Designing a minibinder against PraB

The target is PraB, the protein activator of alkane oxidation from Legionella, and the binder is a minibinder of 66 residues.

Target sequence: MLKKMIMATLCMINLSAYANEDLSCTVEVAVATPPVQFNQNVAFNVTNEFGLSKSLTMFGGKTPQFIDRLPCSPAPLTISATVYSIPTLFQGPAIGQCVLKAGPVILNGSGNSVSVVFPYDFNCPF

Starting binder sequence: MSEEERRLYAEAKRLNPEFGPEMERELRRAIREARSDPEGRNQLSIFLVMLRRLRDQRNGQFLRAA

Predicted starting complex, target first:
Amino acid sequence: MLKKMIMATLCMINLSAYANEDLSCTVEVAVATPPVQFNQNVAFNVTNEFGLSKSLTMFGGKTPQFIDRLPCSPAPLTISATVYSIPTLFQGPAIGQCVLKAGPVILNGSGNSVSVVFPYDFNCPF
Amino acid sequence: MSEEERRLYAEAKRLNPEFGPEMERELRRAIREARSDPEGRNQLSIFLVMLRRLRDQRNGQFLRAA
């Protein structure tokens, strides 16, 4: 009885750990060009309150890309984008940081995905 | 919302009921092959991503406000 209760508890803990280790979720990102210029970079970042931070930088005009290997969990993901000006061969300063208009995203089912377009889906205070 | 953004979303909403795996594969192939028209390729890319977002919303994918 005690071993079965411990095994059941460990299975529940292990199932939670396996759920926390489900990395099949993704964010698909695209950059509308215009208004982003072909020589500008957009750095997308996905974070949560538990220390997750994944990023992907795209030039304007690049085809859609995936930020992959994201945990599938009820922890909300904050999606932000930082625009960098690159007027020639130099990367210019960041123009500012934008955040997804819809707010945080929950990807808790296996293989779940959300697709977003910069700047259309983002709120930019600048 | 920009006029271009509004127009693209309206088109994506209209086409979305017919959007499925075969159409997605065809769009991604068209994007790869449109190297001589970078503005057109970008429009197709944005259109594809809008279609995927609308399908995922229809299928119960959640976006939550903070």
């Amino acid at each position: 009885m005690l071993k079965k209760m411990i095994m059941a508890t460990l299975c529940m803990i292990n199932l939670s750990a396996y759920a926390n280790e489900d990395l099949s979720c993704t964010v698909e990102v695209a950059v509308a060009t215009p208004p982003v210029q072909f020589n500008q970079n957009v750095a997308f970042n996905v974070t949560n309150e538990f220390g997750l931070s994944k990023s992907l930088t795209m030039f304007g005009g690049k085809t859609p890309q995936f930020i992959d290997r994201l945990p599938c969990s009820p922890a909300p993901l904050t999606i932000s984008a930082t625009v960098y000006s690159i007027p020639t061969l130099f990367q210019g300063p960041a123009i500012g940081q934008c955040v997804l208009k819809a707010g945080p995203v929950i990807l808790n089912g296996s293989g779940n995905s959300v697709s977003v377009v910069f700047p259309y889906d983002f709120n930019c205070p600048f | 919302m920009s006029e271009e953004e509004r127009r693209l979303y309206a088109e994506a909403k209209r086409l979305n009921p017919e959007f499925g795996p075969e159409m997605e594969r065809e769009l991604r192939r068209a994007i790869r092959e449109a190297r001589s028209d970078p503005e057109g390729r970008n429009q197709l890319s944005i259109f594809l991503v809008m279609l995927r977002r609308l399908r995922d919303q229809r299928n119960g994918q959640f976006l939550r406000a903070a």

Every structure here is computed, and every change in binding is predicted rather than measured.

The first round tries R to S at position 53, in the binder's third helix. In the starting design, R53 lies against the target's S115 and forms a salt bridge with the target's D121. The swap gives up a long, charged side chain for a small one with a hydroxyl. It is predicted to stabilize the complex by a large margin, so S53 is carried forward in the running best. The new serine still rests on S115, and it hydrogen-bonds to that residue's backbone and to D121. A small polar side chain probably fits close to the strand while still satisfying D121. The whole pose also shifts, though, and binder residues Y9, I46 and M50 pick up new packing, so the serine's own contacts may not account for all of the gain.

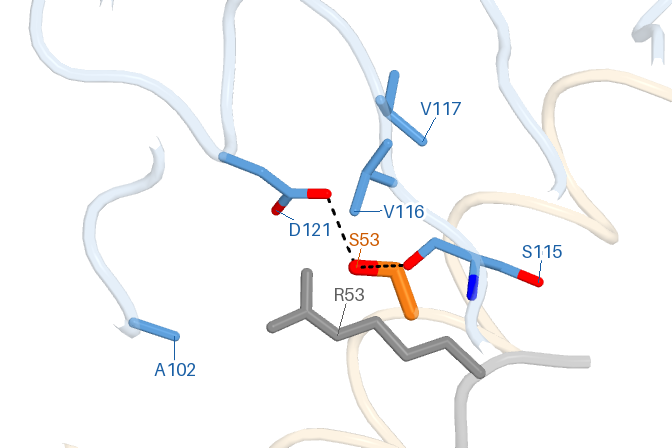
R to S at position 53, with the old side chain in gray, the new one in orange and the target's A102, S115, V116, V117 and D121 in blue. Dashes in these pictures mark polar contacts in a single prediction; the text counts only contacts that most of the models share.

The next round turns to the start of helix 1, with S to D at position 2. In the running best, S2 only grazes the target's P34. The swap puts a negative charge where there was a small neutral group. The variant is expected to be a weaker binder, and the running best stays as it was. D2 has no lasting contact with the target, and Y9 no longer packs on the target's Y120. Some contacts appear elsewhere, including one from the binder's Q43 to the backbone of T33, but they don't make up for the loss. A charge has little to gain beside a nonpolar proline, which may be part of the reason.

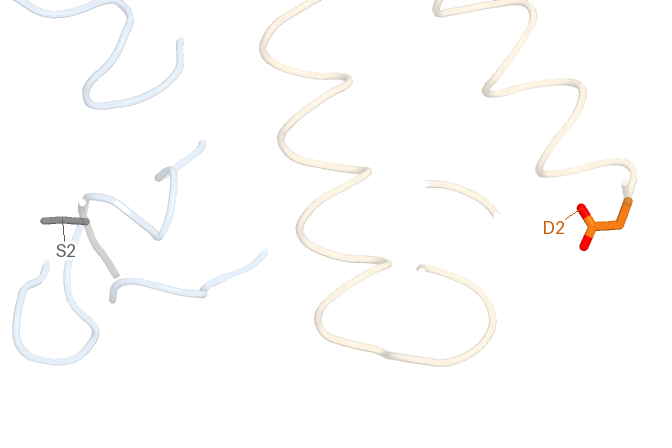
S to D at position 2, with the old binder laid onto the new pose and no target residue close enough to be drawn.

Position 57, further along helix 3, is next, with Q to K. Q57 hydrogen-bonds to the target's D121. Lysine is longer and carries a positive charge. Computed binding stays about level, and Q57 is kept. K57 forms a salt bridge with D121 in place of the hydrogen bond. Opposite charges attract, so the contact makes sense, but it seems only to replace what glutamine already provides.

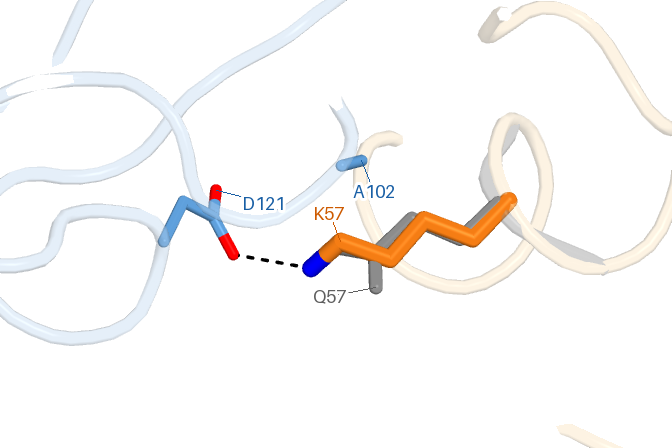
Q to K at position 57, with the target's A102 and D121.

Back in helix 1, the swap is R to H at position 6. R6 has only marginal contact with the target's Y120. Histidine is shorter and less strongly charged. No real change in affinity is expected, and R6 stays. H6 has the same marginal contact with Y120 that arginine had. A side chain at the edge of an interface probably has little influence on binding, whichever of these two it is.

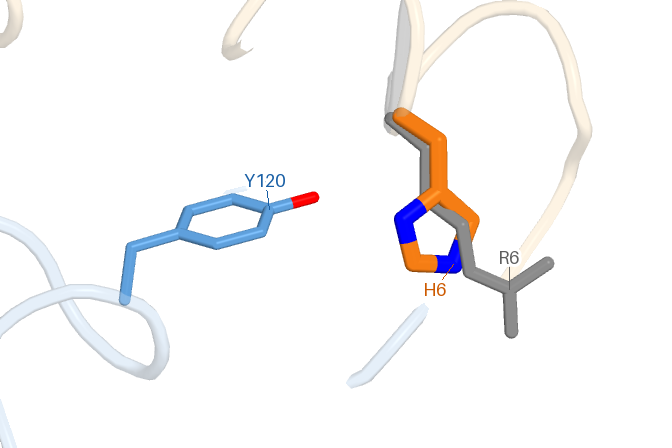
R to H at position 6, with the target's Y120.

Position 9 is also in helix 1, and here the swap is Y to F. Y9 packs against the target's Y120, ring near ring. Phenylalanine keeps the aromatic ring and loses only the hydroxyl. The swap is predicted to destabilize the complex severely, so Y9 stays. F9 still packs on Y120, and the only listed loss is a backbone hydrogen bond between the binder's R64 and the target's A102. The contacts don't explain so large a drop. The hydroxyl is all that was removed, so it may matter in a way they don't show.

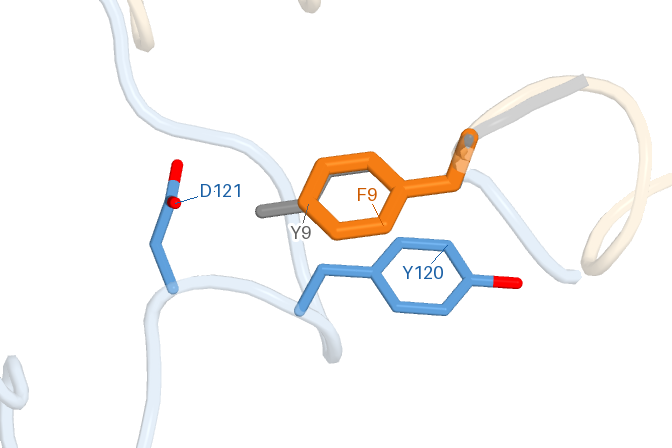
Y to F at position 9, with the target's Y120 and D121.

The following round tries R to Y at position 52, in helix 3. R52 forms a salt bridge with the target's E28. Tyrosine is large and can still form hydrogen bonds, but it has no positive charge. A large predicted loss follows, and R52 is retained. The model doesn't settle on a trustworthy placement for this variant, so its contacts can't be read. The likeliest reason is that E28 loses its oppositely charged partner.

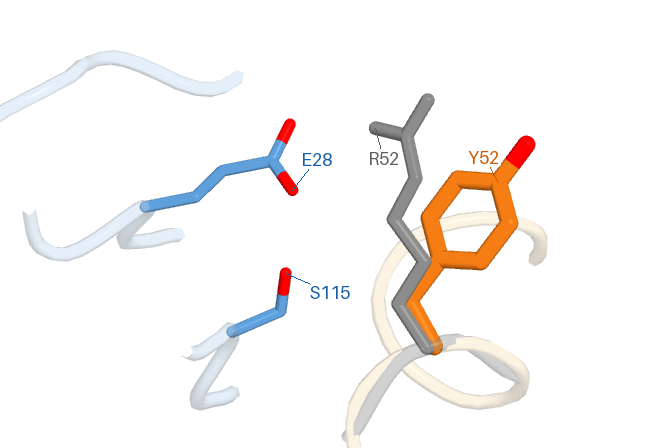
R to Y at position 52, with the target's E28 and S115.

Position 49, on the same helix, is next, with V to H. V49 packs against the target's E28, A30, P64 and V117, a mostly nonpolar patch. Histidine is larger and polar. Computed binding goes down sharply, and V49 stays in the running best. Again no reliable placement emerges. A polar ring is probably a poor match for a spot lined by alanine, proline and valine.

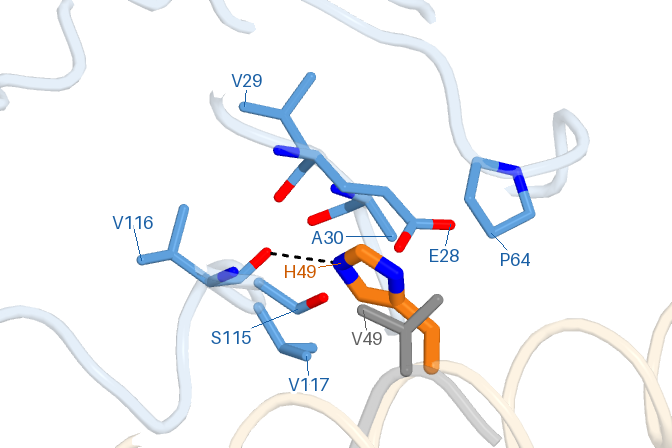
V to H at position 49, with the target's E28, V29, A30, P64, S115, V116 and V117.

Nearby in helix 3, the next swap is I to W at position 46. I46 packs on the target's P64. Tryptophan is also nonpolar, but far bulkier. The variant is expected to be a much weaker binder, and I46 is kept. W46 does find partners, packing on the target's V31, A32 and Y120. Meanwhile Y9 loses its packing on Y120, M50 its packing on V117, and S53 its packing on S115. The extra bulk probably pushes the neighboring contacts out of place, so more surface at one position costs contact at several others.

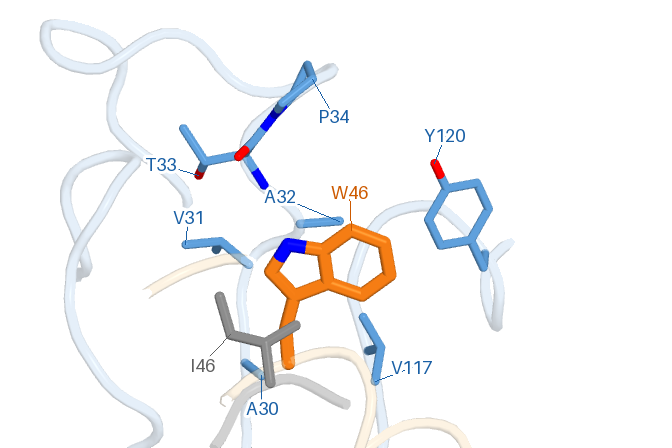
I to W at position 46, with the target's A30, V31, A32, T33, P34, V117 and Y120.

Position 53 returns with S to L. S53 packs on the target's S115 and hydrogen-bonds to that residue's backbone and to D121. Leucine is larger and has no polar group. The swap is expected to reduce affinity greatly, so serine remains. The model gives no placement worth trusting. Leucine can't form the side-chain hydrogen bonds that serine does, which is a probable cause, and its size may add to the problem.

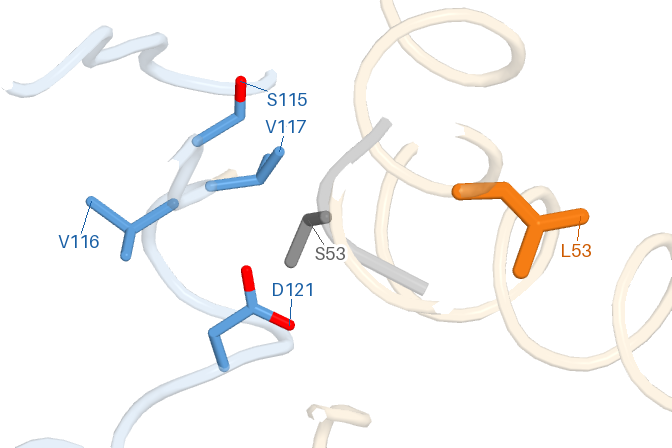
S to L at position 53, with the variant laid onto the earlier design's pose and the target's S115, V116, V117 and D121.

The next round goes to the first residue of the chain, in the loop before helix 1, with M to F at position 1. M1 packs on the target's T33. Phenylalanine is nonpolar too, but rigid and aromatic. This is a predicted loss of plain size, and M1 stays. F1 has no lasting contact with the target. Y9 and S53 also lose their packing on Y120 and S115, while Q43 gains a hydrogen bond to the backbone of T33. Methionine's flexible chain may suit this spot better than a stiff ring does.

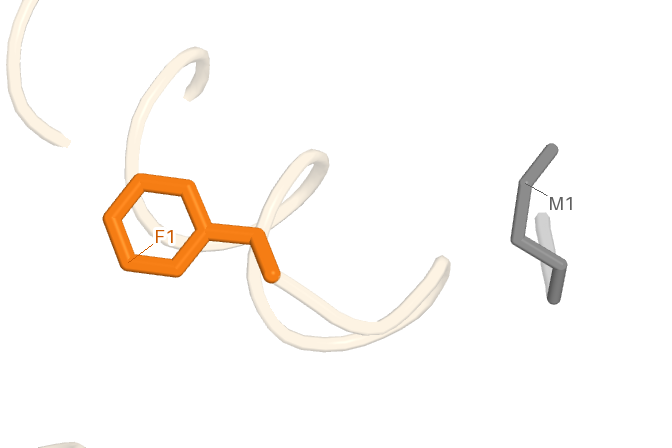
M to F at position 1, with the old binder laid onto the new pose and no target residue close enough to be drawn.

The same position is then given a polar side chain, M to N. The residue being replaced is still the methionine that packs on T33. Asparagine is shorter and hydrophilic. The complex is predicted to be less stable, again by a plain margin, and the running best is unchanged. N1 doesn't hold on to the target, and the packing of Y9 on Y120 goes too. Asparagine offers little nonpolar surface to replace methionine's, which probably contributes.

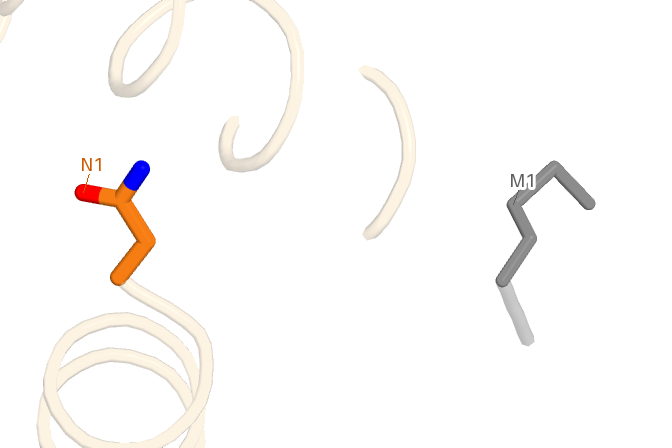
M to N at position 1, with the old binder laid onto the new pose and no target residue close enough to be drawn.

Helix 3 comes up again with M to Y at position 50. M50 packs on the target's V117 and Y120. Tyrosine could in principle stack on Y120, but it is bulkier, stiffer and more polar than methionine. Computed binding drops a long way, and M50 is kept. No dependable placement is found, so the contacts can't say what fails. A flexible nonpolar chain may simply fit better between a valine and a tyrosine.

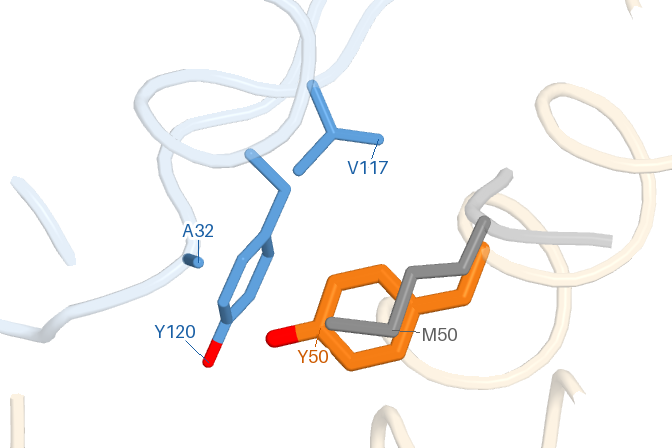
M to Y at position 50, with the target's A32, V117 and Y120.

Position 1 is tried once more, now with M to Y. As before, M1 starts out packed on T33. Tyrosine has phenylalanine's ring plus a hydroxyl. A much weaker binder is expected, and methionine stays. Y1 makes no lasting contact, Y9 again comes away from Y120, and Q57 loses its hydrogen bond to D121. As with phenylalanine, a rigid ring seems to be a poor stand-in for methionine here.

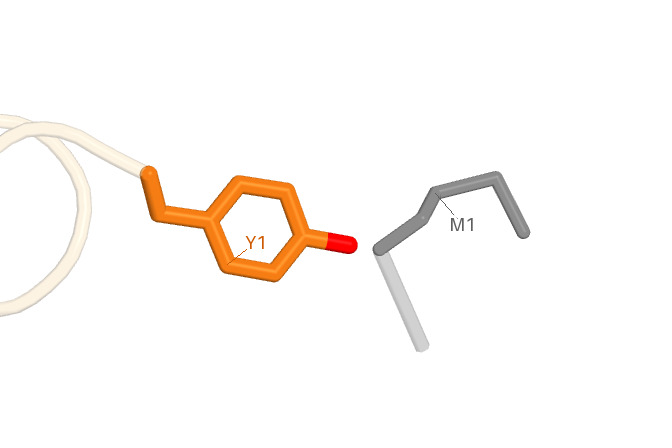
M to Y at position 1, with the old binder laid onto the new pose and no target residue close enough to be drawn.

The next swap is a close relative, S to T at position 53. S53 has the same contacts with S115 and D121 as before. Threonine keeps the hydroxyl and adds one methyl group. The swap is predicted to destabilize the complex strongly, and S53 holds its place. The model again offers no trustworthy placement. Since the hydroxyl is still there, the added methyl is the likely problem, which suggests that space at this position is tight.

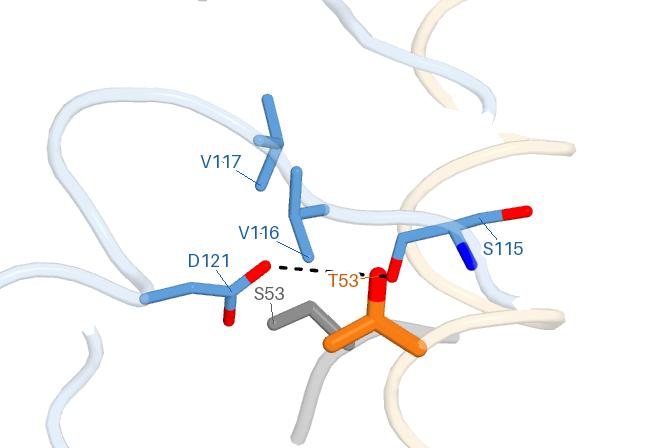
S to T at position 53, with the target's S115, V116, V117 and D121.

One more side chain is tried at the start of the chain, M to L at position 1. M1 packs on T33, and leucine is nonpolar and close to it in size. Even so, a large loss of affinity is predicted, and methionine is retained. L1 makes no steady contact, and both Y9 and S53 lose their packing on the target. Leucine is so similar in character that nonpolarity alone can't be what counts at this position, and the contacts don't show what else does.

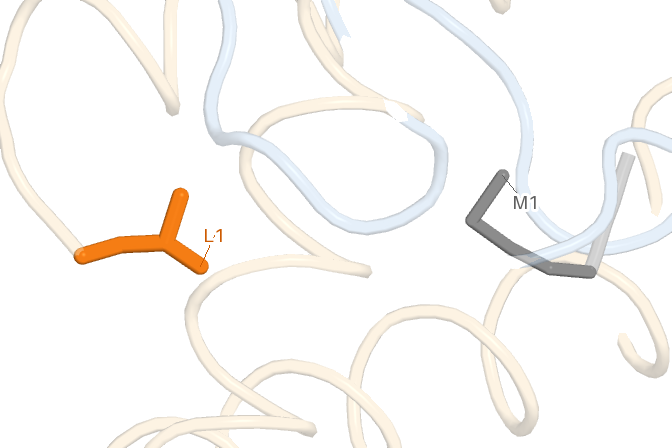
M to L at position 1, with the old binder laid onto the new pose and no target residue close enough to be drawn.

The loop near the binder's far end is next, with L to Y at position 63. L63 packs on the target's P76, P104 and I106, and its backbone hydrogen-bonds with that of P104. Tyrosine is larger and partly polar. The variant is expected to bind less well, and L63 stays. Y63 keeps the backbone bond and the packing on P104 and I106, but loses P76. The neighboring R64 also loses its backbone bond with A102. A compact nonpolar side chain probably suits this greasy pocket better.

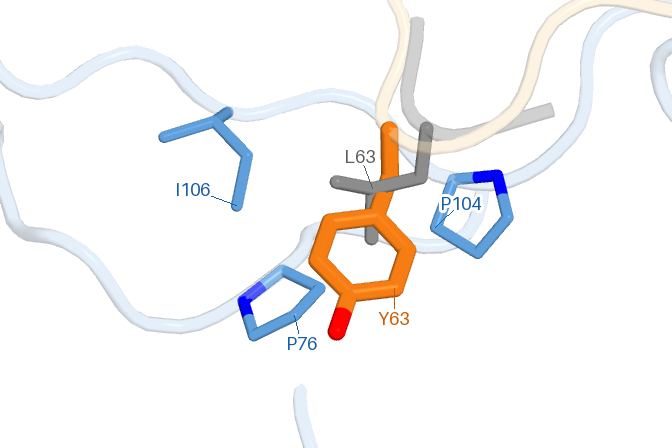
L to Y at position 63, with the target's P76, P104 and I106.

Position 52 is then revisited with R to E. R52 holds its salt bridge with the target's E28. Glutamate reverses the charge. Computed binding falls heavily, and arginine is kept. There is no reliable placement to examine, but a negative side chain facing E28 would be expected to repel it.

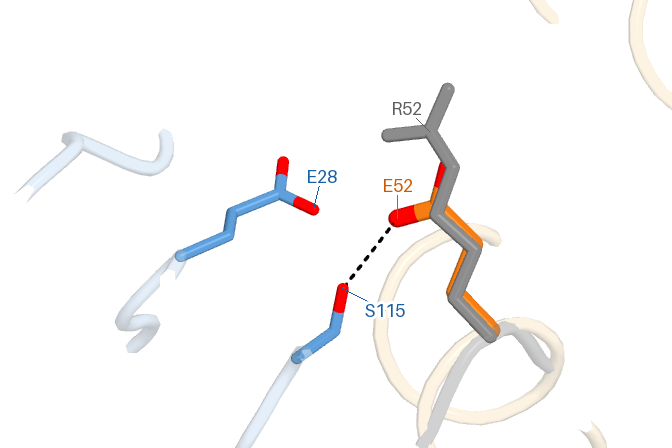
R to E at position 52, with the target's E28 and S115.

The last round tries D to Q at position 56, one turn along helix 3 from R52. D56 packs on the target's V114 and hydrogen-bonds to the backbone of S115. Glutamine is slightly longer and has no charge. The swap is predicted to enhance affinity, a plain gain, and Q56 joins S53 in the running best. Q56 keeps both earlier contacts and adds a hydrogen bond to the backbone of S113. The extra length probably helps it reach both. Elsewhere, N42 gains a hydrogen bond to the target's T63, and F62 exchanges some packing partners for L107 and a backbone bond with I106.

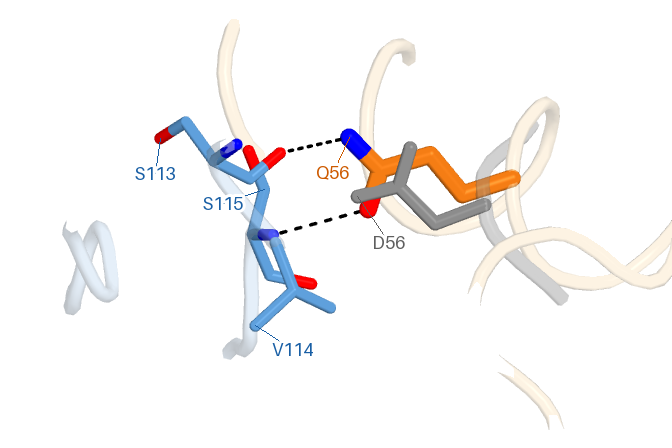
D to Q at position 56, with the target's S113, V114 and S115.

This design, with S53 and Q56, is the best overall, and it is predicted to bind far more strongly than the starting one.

Final binder sequence: MSEEERRLYAEAKRLNPEFGPEMERELRRAIREARSDPEGRNQLSIFLVMLRSLRQQRNGQFLRAA

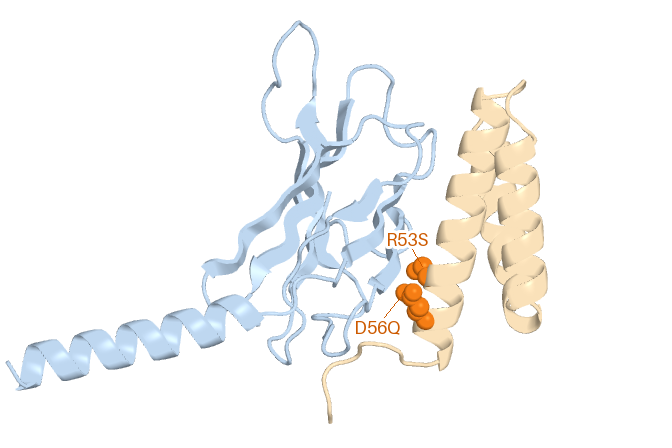
The whole final complex, with the target in pale blue, the binder in pale orange and the side chains that differ from the start as orange spheres.

The predictions favor a binder whose third helix carries most of the interface. Position 52 wants a positive charge facing the target's E28, since both a neutral and a negative replacement are predicted to do badly. Position 53 wants a small side chain with a hydroxyl beside S115 and D121. Arginine, threonine and leucine all score as much weaker there, so bulk is the thing to avoid. Position 56 favors a neutral, polar glutamine that can hydrogen-bond to the target's backbone at S113 and S115. Position 57 accepts either glutamine or lysine, both of which can engage D121.

Between these polar contacts, the helix needs well-fitted nonpolar side chains: isoleucine at 46, valine at 49 and methionine at 50, against A30, A32, P64, V117 and Y120. Large rings are best avoided here, though each position saw only one swap. In helix 1, tyrosine at 9 looks important, including its hydroxyl, for reasons the contacts leave open. Position 6 tolerates change, while position 2 is better without a negative charge. Methionine at 1 outdoes every replacement tried, although why is uncertain. In the end loop, leucine at 63 is favored over tyrosine against P76, P104 and I106.